Side-chain swaps in a minibinder against a Kyanoviridae antenna protein

Target, the antenna protein or possibly one domain of it: MDATNGCEEFIRVIEGTYTNKKQAQSDPTGFIWAWIQWINLGDSKLQSRQWYHHDGEVYRERNFIVQKSNDNIILVNHTLEWKPVGCDIQWKVAHDGWKSEGSCTIGDLEVYYTGYLSKGQYRSWDRGFVNGKQVIGNTKSEFIFDRQYKKL

Starting binder, 65 residues: MNIVNFLSGFNLEPFSTESIDILIELVEEYMNSPEFSAADDAEKLKAYRIFRELKRIRRRRRRRQ

A model of the two together, with the target as the first chain:
């Protein structure tokens, strides 16, 4: 069996454009309306781009190398200049897709992340803390992004 | 890994004023560390740019208070 089969399936499932429109409309004080696009760069590489609906400006971008480790998919986190960031994202096979959960430390910043991926949905909750005080990430709960299908 | 690479790719403007203050301290601590002293020029320049941007945001907000 090809060692990259799981990576190719993960990339096929995650690539696309998603929005949390339903979440933001249901809870506008808790969640700003945002978009995330996962872009297949080829050669087992991905880029994520996130922007707010109201201004269309990208507020977060990352590059990733997709690797397989045993039965898990690892997104090796990089800057747009392909410098290592740390806080690689480990995805485990789940009932209807993949789930991620983990933590890392960058200096005094403690990062915690969770995620979920299925064909129709992408969820993420990335939080950063300094001495127990949250400085990065949404404080309420995970973002729930629904896949958008382009229409002609 | 360092805080500057972690912040790379973020638009820093949406962060709360309190978060901006804390992030300034983190970046300043890194810039005073042996790891920064040993970093190459490109990495040092990135750190200076992010530090300057955080301080610009803080200054702008303080002028409007």
């Amino acid at each position: 069996m090809d060692a990259t089969n799981g990576c190719e399936e993960f990339i096929r499932v995650i690539e696309g454009t998603y929005t949390n429109k339903k979440q933001a409309q249901s809870d506008p004080t808790g969640f700003i309306w945002a978009w995330i696009q996962w872009i297949n760069l080829g050669d087992s590489k991905l880029q994520s781009r996130q922007w707010y609906h109201h201004d269309g400006e990208v507020y977060r971008e990352r590059n990733f190398i997709v690797q397989k480790s045993n039965d898990n998919i690892i997104l090796v986190n990089h800057t747009l200049e392909w410098k290592p960031v740390g806080c690689d994202i480990q995805w485990k096979v789940a009932h209807d897709g993949w789930k991620s959960e983990g933590s890392c430390t960058i200096g005094d910043l403690e990062v915690y992340y969770t995620g979920y991926l299925s064909k129709g949905q992408y969820r993420s909750w990335d939080r950063g803390f300094v001495n127990g005080k949250q400085v990065i990430g949404n404080t309420k709960s995970e973002f729930i992004f629904d896949r958008q299908y382009k229409k002609l | 890994m360092n805080i500057v690479n972690f912040l790379s790719g973020f638009n820093l403007e949406p962060f709360s004023t309190e978060s901006i203050d804390i992030l300034i301290e983190l970046v300043e601590e890194y810039m005073n560390s042996p790891e920064f002293s040993a970093a190459d020029d490109a990495e040092k320049l990135k750190a200076y740019r992010i530090f300057r941007e955080l301080k610009r945001i803080r200054r702008r907000r303080r002028r409007r208070q």

The site lay mostly on the target's strands and adjoining loops. It included a hydrophobic patch made of V85, I106, L109, V111 and I136, a strand running from Y59 to R62, and a surface formed by V130, K133 and V135. The target's acidic D55, E57, E81 and D108 and its basic K83 lay in loops. The binder met this site mainly with its first two helices and the loop between them.

All structures and outcomes here were model predictions, and experiments might show different effects on binding. Each variant was made from the best design so far, called the reference, and compared with it. Swaps always refer to binder residues.

S19A, in the second helix, left predicted binding about the same. Serine had touched the target's V135 and formed a hydrogen bond to its backbone. Alanine, lacking the hydroxyl, kept only the touch. The bond apparently added little, perhaps because water could take its place. The starting design remained the reference.

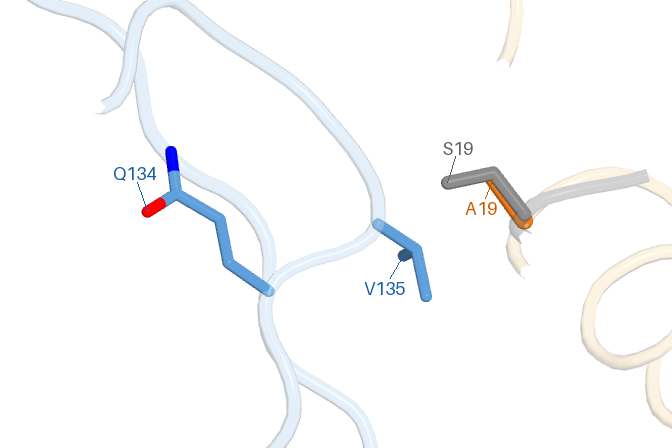
The binder's S19A swap beside target Q134 and V135, with the old side chain gray, the new one orange and target residues blue. Throughout, dashed lines are the polar contacts of just the one model drawn; a bond that most other predictions lack is treated as absent in the text.

E29K, further along that helix, was predicted to boost binding. Glutamate had placed a negative charge close to the target's D108, whereas lysine formed a salt bridge with it. Turning a repulsion into an attraction was the likely source of the gain, which came even though the binder's M1 lost contact with target V85. This variant became the reference.

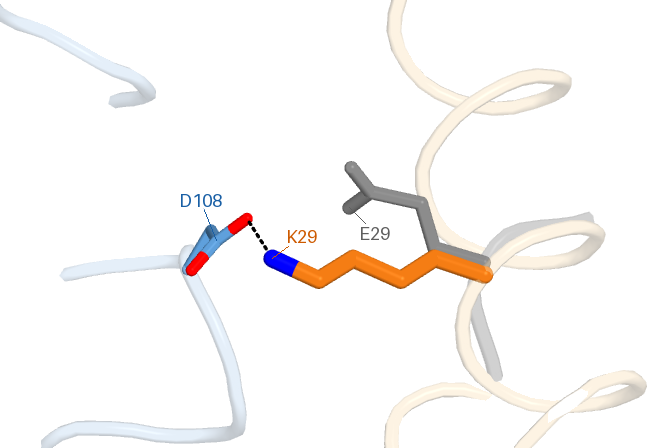
E29K beside target D108.

F6K/L26V made predicted binding much weaker. In the first helix, F6 had nestled among the target's V85, I106, L109, V111 and I136. Lysine retained I106, L109 and a backbone hydrogen bond to target R62, but lost the rest of the patch. It found a salt bridge with target D126 while also approaching the like charge of R60. In the second helix, valine kept the contacts that L26 had made with target D108 and V130. Replacing a broad nonpolar ring with a charged chain seemed the likelier cause, though the swaps were not separated. Neither was kept.

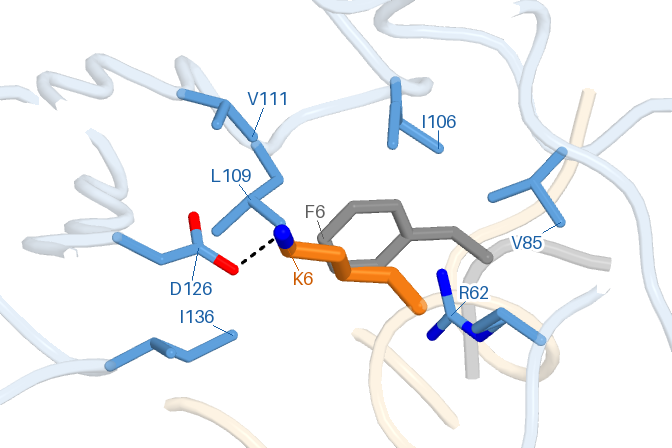
F6K among target R62, V85, I106, L109, V111, D126 and I136.

L26A was predicted to be tolerated. Leucine had rested against the target's D108 and V130, which alanine hardly reached. Small contacts shifted elsewhere: the binder's L23 met target V135, for example, and its N5 lost a hydrogen bond to the backbone of target P84. A large side chain at position 26 thus appeared dispensable, but removing it offered no advantage, and the reference stood.

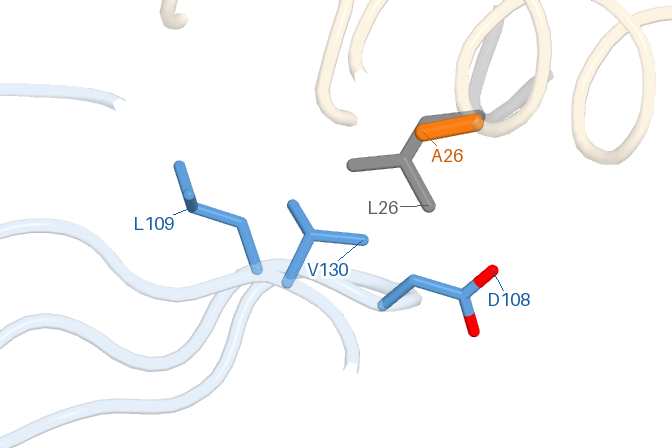
L26A beside target D108, L109 and V130.

With F15Q/L26E, the modelled interface deteriorated. F15, in the connecting loop, had lain against the target's I136, while glutamine only grazed V135, I136 and G137. Glutamate at 26 still reached target D108 and V130 but put a negative charge beside the aspartate. The hydrogen bonds from binder G9 to target E61 and from binder S19 to target V135 also disappeared. Since alanine had been tolerated at 26, any harm there probably came from the charge, although losing the ring at 15 could also have explained the result. The pair was discarded.

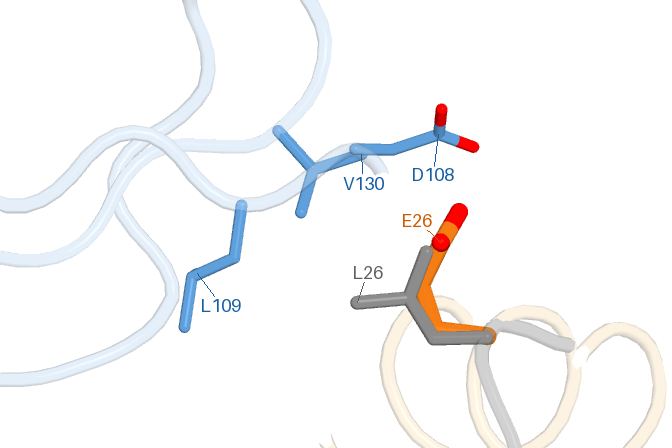
L26E beside target D108, L109 and V130.

F6Y brought no appreciable change in predicted binding. Tyrosine covered the same hydrophobic patch as phenylalanine and kept the backbone hydrogen bond to target R62. The patch seemed to have room for the added hydroxyl, which found no bonding partner on the target. The reference kept phenylalanine.

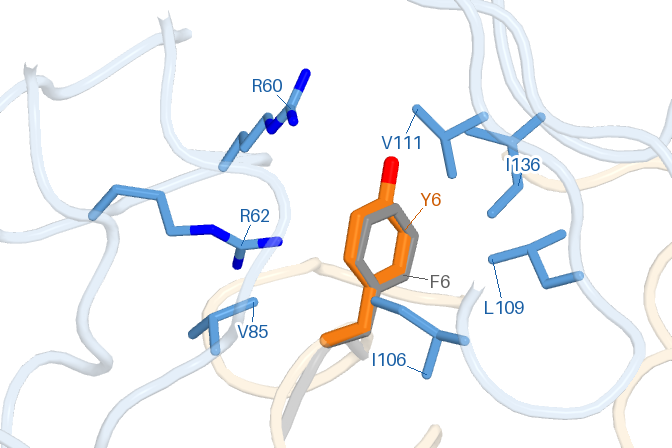
F6Y among target R60, R62, V85, I106, L109, V111 and I136.

F6Y/E43Q was also predicted to be neutral. Tyrosine again preserved the ring's contacts, this time reaching target C87 as well. E43, in the fourth helix, had formed a salt bridge with target K83 in the starting design but only brushed it in the reference, and glutamine made no lasting contact. There was probably little to lose from so marginal an interaction. Neither swap was adopted.

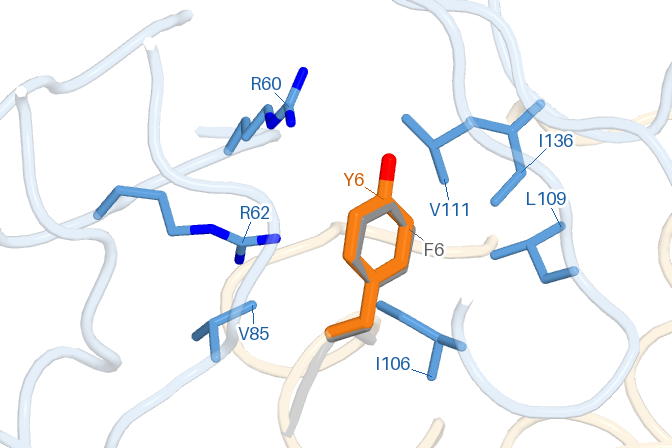
F6Y with target R60, R62, V85, I106, L109, V111 and I136 around it.

S19A, now made in the binder carrying K29, was again predicted to be tolerated. Alanine stayed against target V135 without the hydrogen bond, and the binder's E18 ceased to lie against target K133. The agreement between the two backgrounds strengthened the inference that the serine hydroxyl mattered little. The reference was unchanged.

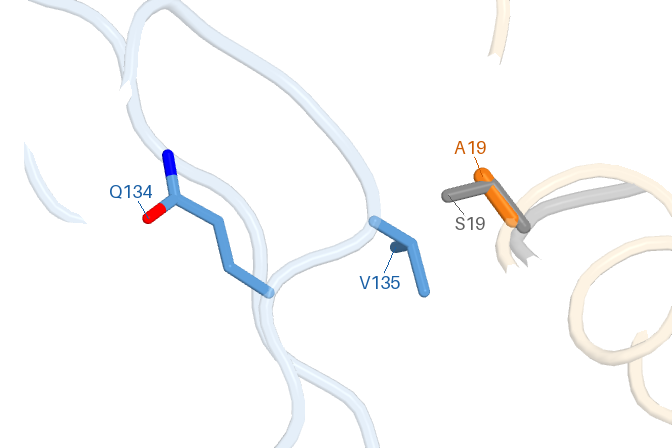
S19A next to target Q134 and V135.

F6L/K29F produced a large predicted loss. The binder could no longer be placed on the target with confidence, so there were no new contacts to interpret. In chemical terms, leucine was hydrophobic but smaller than the ring that had covered the patch, and phenylalanine at 29 could not form the salt bridge with target D108. Either change, or both, might have been responsible, and both were dropped.

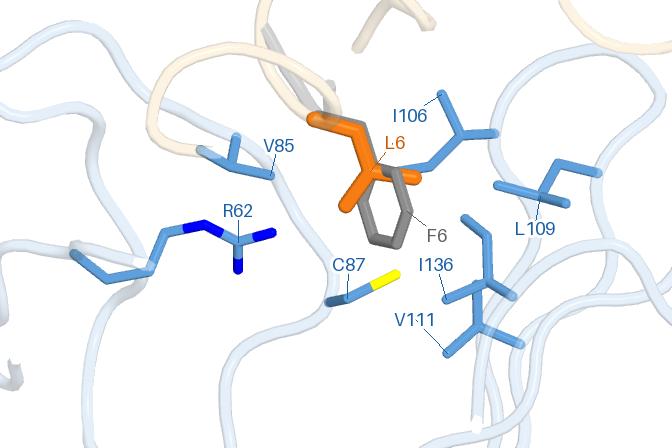
F6L shown with target R62, V85, C87, I106, L109, V111 and I136.

F10Y/P14K, both in the connecting loop, made predicted binding stronger. F10 had leaned against the target's R60, and tyrosine kept that contact while adding a hydrogen bond to it. P14 had touched only target Y52. The longer lysine lay along Y52, E57 and Y59 and formed salt bridges with D55 and E57. Its nonpolar stem suited the target's aromatic rings, and its charged tip suited the acidic loop. The gain came despite the binder's E18 losing its salt bridge and other contact with target K133. Both swaps plausibly helped, but neither was tested alone. They joined E29K in the new reference.

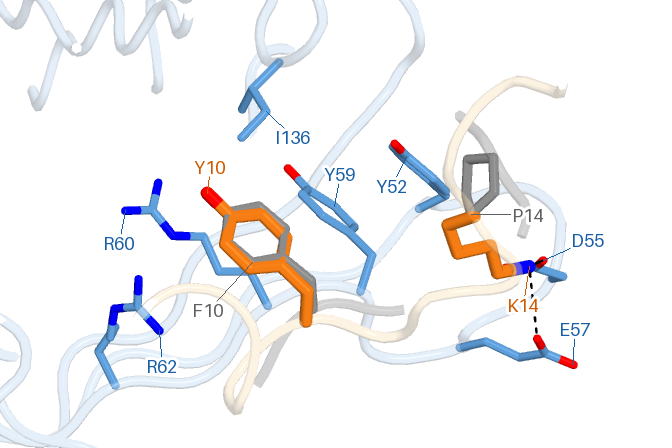
F10Y/P14K with target Y52, D55, E57, Y59, R60, R62 and I136.

N2T/T17D left the modelled interface about as good as before. Near the binder's N-terminus, asparagine and threonine alike only skimmed target I106. At position 17, in the second helix, neither threonine nor aspartate held a contact with the target. A hydrogen bond appeared between binder N11 and the backbone of target V58, without evident benefit. Both positions seemed too peripheral for these swaps to matter, and the reference stayed.

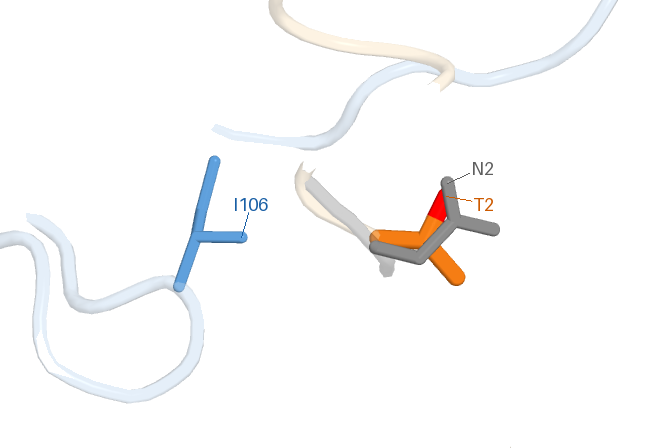
N2T beside target I106.

M1G/F6Q was predicted to be severely damaging. M1 had rested on target G86, while glycine made only glancing contacts in that area. Glutamine at 6 kept the backbone bond to target R62 and still met V85, I106 and L109, but it lost V111 and I136, as lysine had. Other contacts loosened too, including that of binder I3 with target L109. A flexible polar chain was probably a poor substitute for the ring, although the missing methionine could have contributed. The variant was set aside.

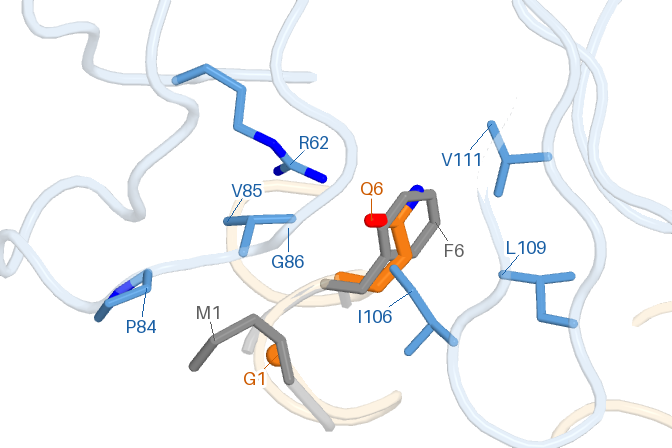
M1G/F6Q with target R62, P84, V85, G86, I106, L109 and V111.

N2T alone made no real difference to predicted binding. Threonine lightly brushed target V85 and I106, where asparagine had brushed I106. Elsewhere the binder's E18 regained its salt bridge with target K133, and its N5 lost contact with target V85. That bridge had now come and gone without tracking the outcomes, suggesting that it carried little weight. The swap was not retained.

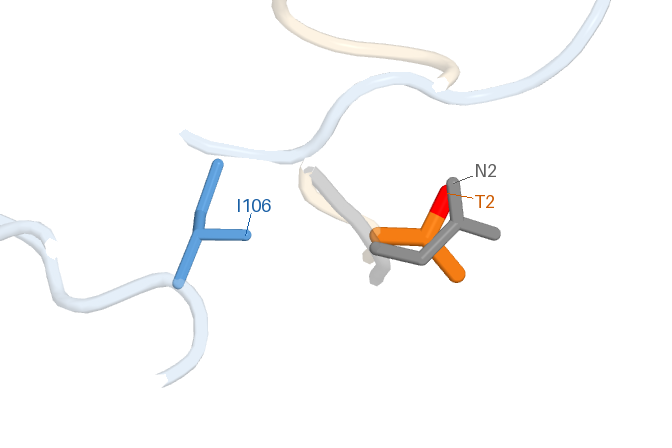
N2T near target I106.

N5Q/F6Y was predicted to be tolerated. N5, in the first helix, had touched target T79 and V85 and hydrogen-bonded to the backbone of P84. The longer glutamine kept only T79. Tyrosine maintained the contacts at position 6, and a salt bridge formed between binder K46 and target E81. Either the asparagine's interactions were modest or the new bridge offset their loss. The reference did not change.

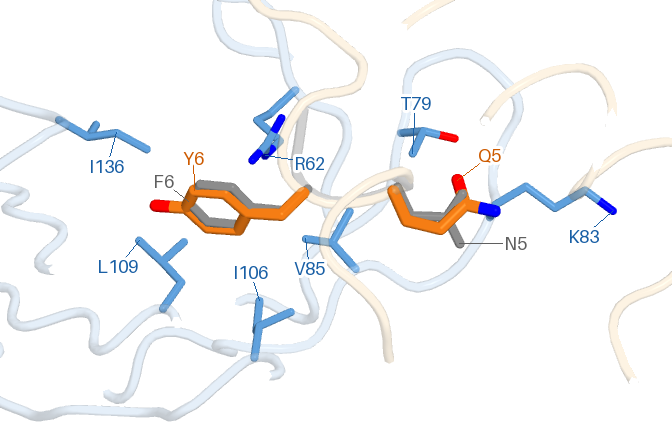
N5Q/F6Y with target R62, T79, K83, V85, I106, L109 and I136.

F6Y, made alone in the binder carrying Y10, K14 and K29, left predicted binding level. Coverage of the hydrophobic patch and the backbone bond to target R62 were both preserved. The two aromatic residues appeared interchangeable in this background too, and phenylalanine stayed.

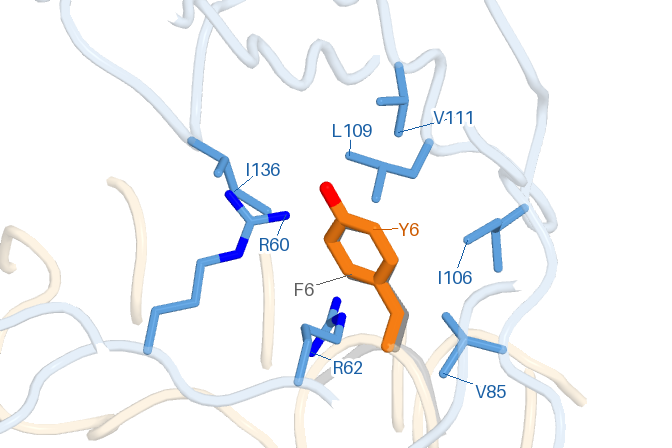
F6Y against target R60, R62, V85, I106, L109, V111 and I136.

N5D gave neither a predicted gain nor a loss. Aspartate gave up the asparagine's contacts with target T79, P84 and V85 and formed a salt bridge with K83, as did the binder's E43. This looked like an even exchange, and it showed that a new salt bridge need not improve a design. The reference kept N5.

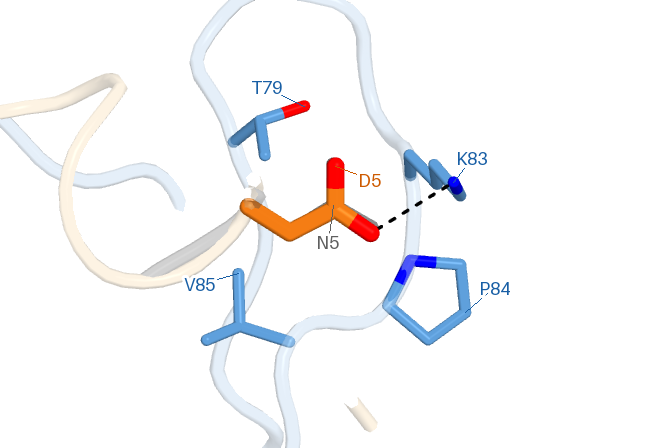
N5D beside target T79, K83, P84 and V85.

With N2T/F6Y, the modelled interface held steady. Threonine remained at the fringe of target I106, tyrosine reproduced the contacts of phenylalanine, and binder E18 again paired with target K133. Two individually neutral swaps were still neutral together, and neither was carried forward.

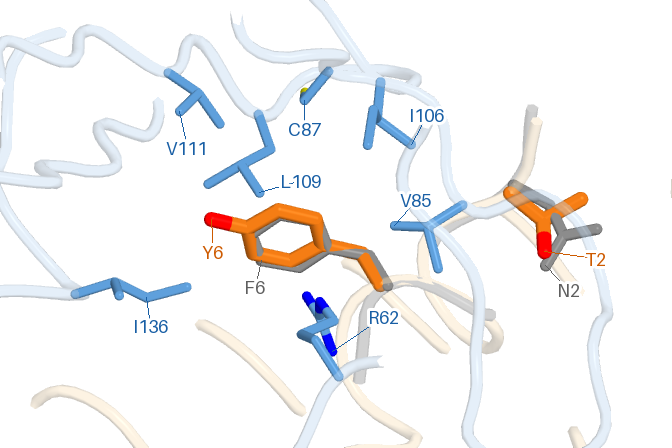
N2T/F6Y with target R62, V85, C87, I106, L109, V111 and I136.

G9D/N11D was predicted to diminish binding sharply. These loop residues had formed backbone-to-backbone hydrogen bonds with the target strand, G9 with E61 and N11 with Y59, and N11 had also lain against Y59. All of this was lost. D9 formed a salt bridge with target R62, while D11 scarcely reached target Y52. The binder's K14 also lost its bridge to target D55. Glycine may have allowed a backbone shape that aspartate disfavored, or the added negative charge may have been repelled by nearby target acids. The swaps were not separated, and neither was kept.

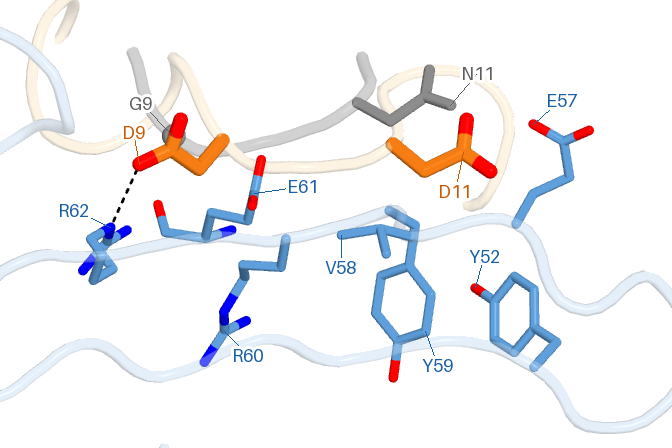
G9D/N11D with target Y52, E57, V58, Y59, R60, E61 and R62.

The best design overall was therefore F10Y/P14K/E29K. Its predicted binding was much stronger than that of the starting binder, and its interface was modelled with confidence.

Final binder: MNIVNFLSGYNLEKFSTESIDILIELVEKYMNSPEFSAADDAEKLKAYRIFRELKRIRRRRRRRQ

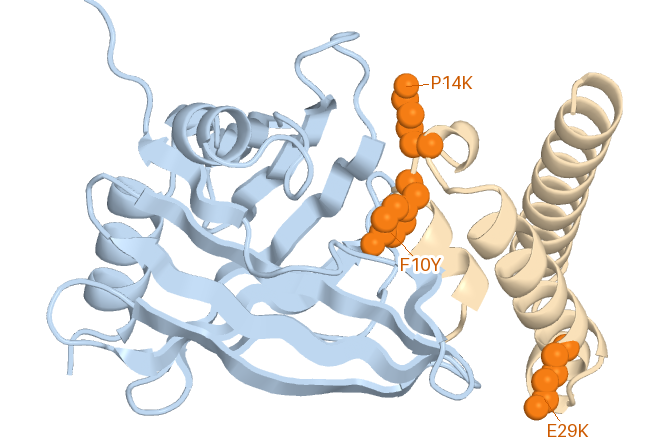
The whole final complex, with the target pale blue, the binder pale orange and the side chains that differ from the start as orange spheres.

The predictions favored an aromatic ring, phenylalanine or tyrosine, at binder position 6 to cover the target's V85, I106, L109, V111 and I136. They favored a loop that bonded backbone to backbone with target Y59 and E61, as it did with G9 and N11. Around this core they favored lysine at 29 opposite target D108, and the combination of tyrosine at 10 against target R60 with lysine at 14 reaching target D55 and E57. Binder I3 and I22 added nonpolar contacts but were never varied. Positions 2, 5, 17, 19 and 43 accepted the swaps tried, and position 26 accepted alanine.

The predictions argued against acidic residues facing target D108, aspartates at 9 and 11 together, and lysine, glutamine or leucine at 6, and they gave reason for caution about removing F15. Apart from the charge reversal at 29, these warnings rested on paired swaps. New salt bridges were associated with predicted gains when the aromatic contacts and backbone pairing stayed intact, and they did not rescue variants in which either was disrupted.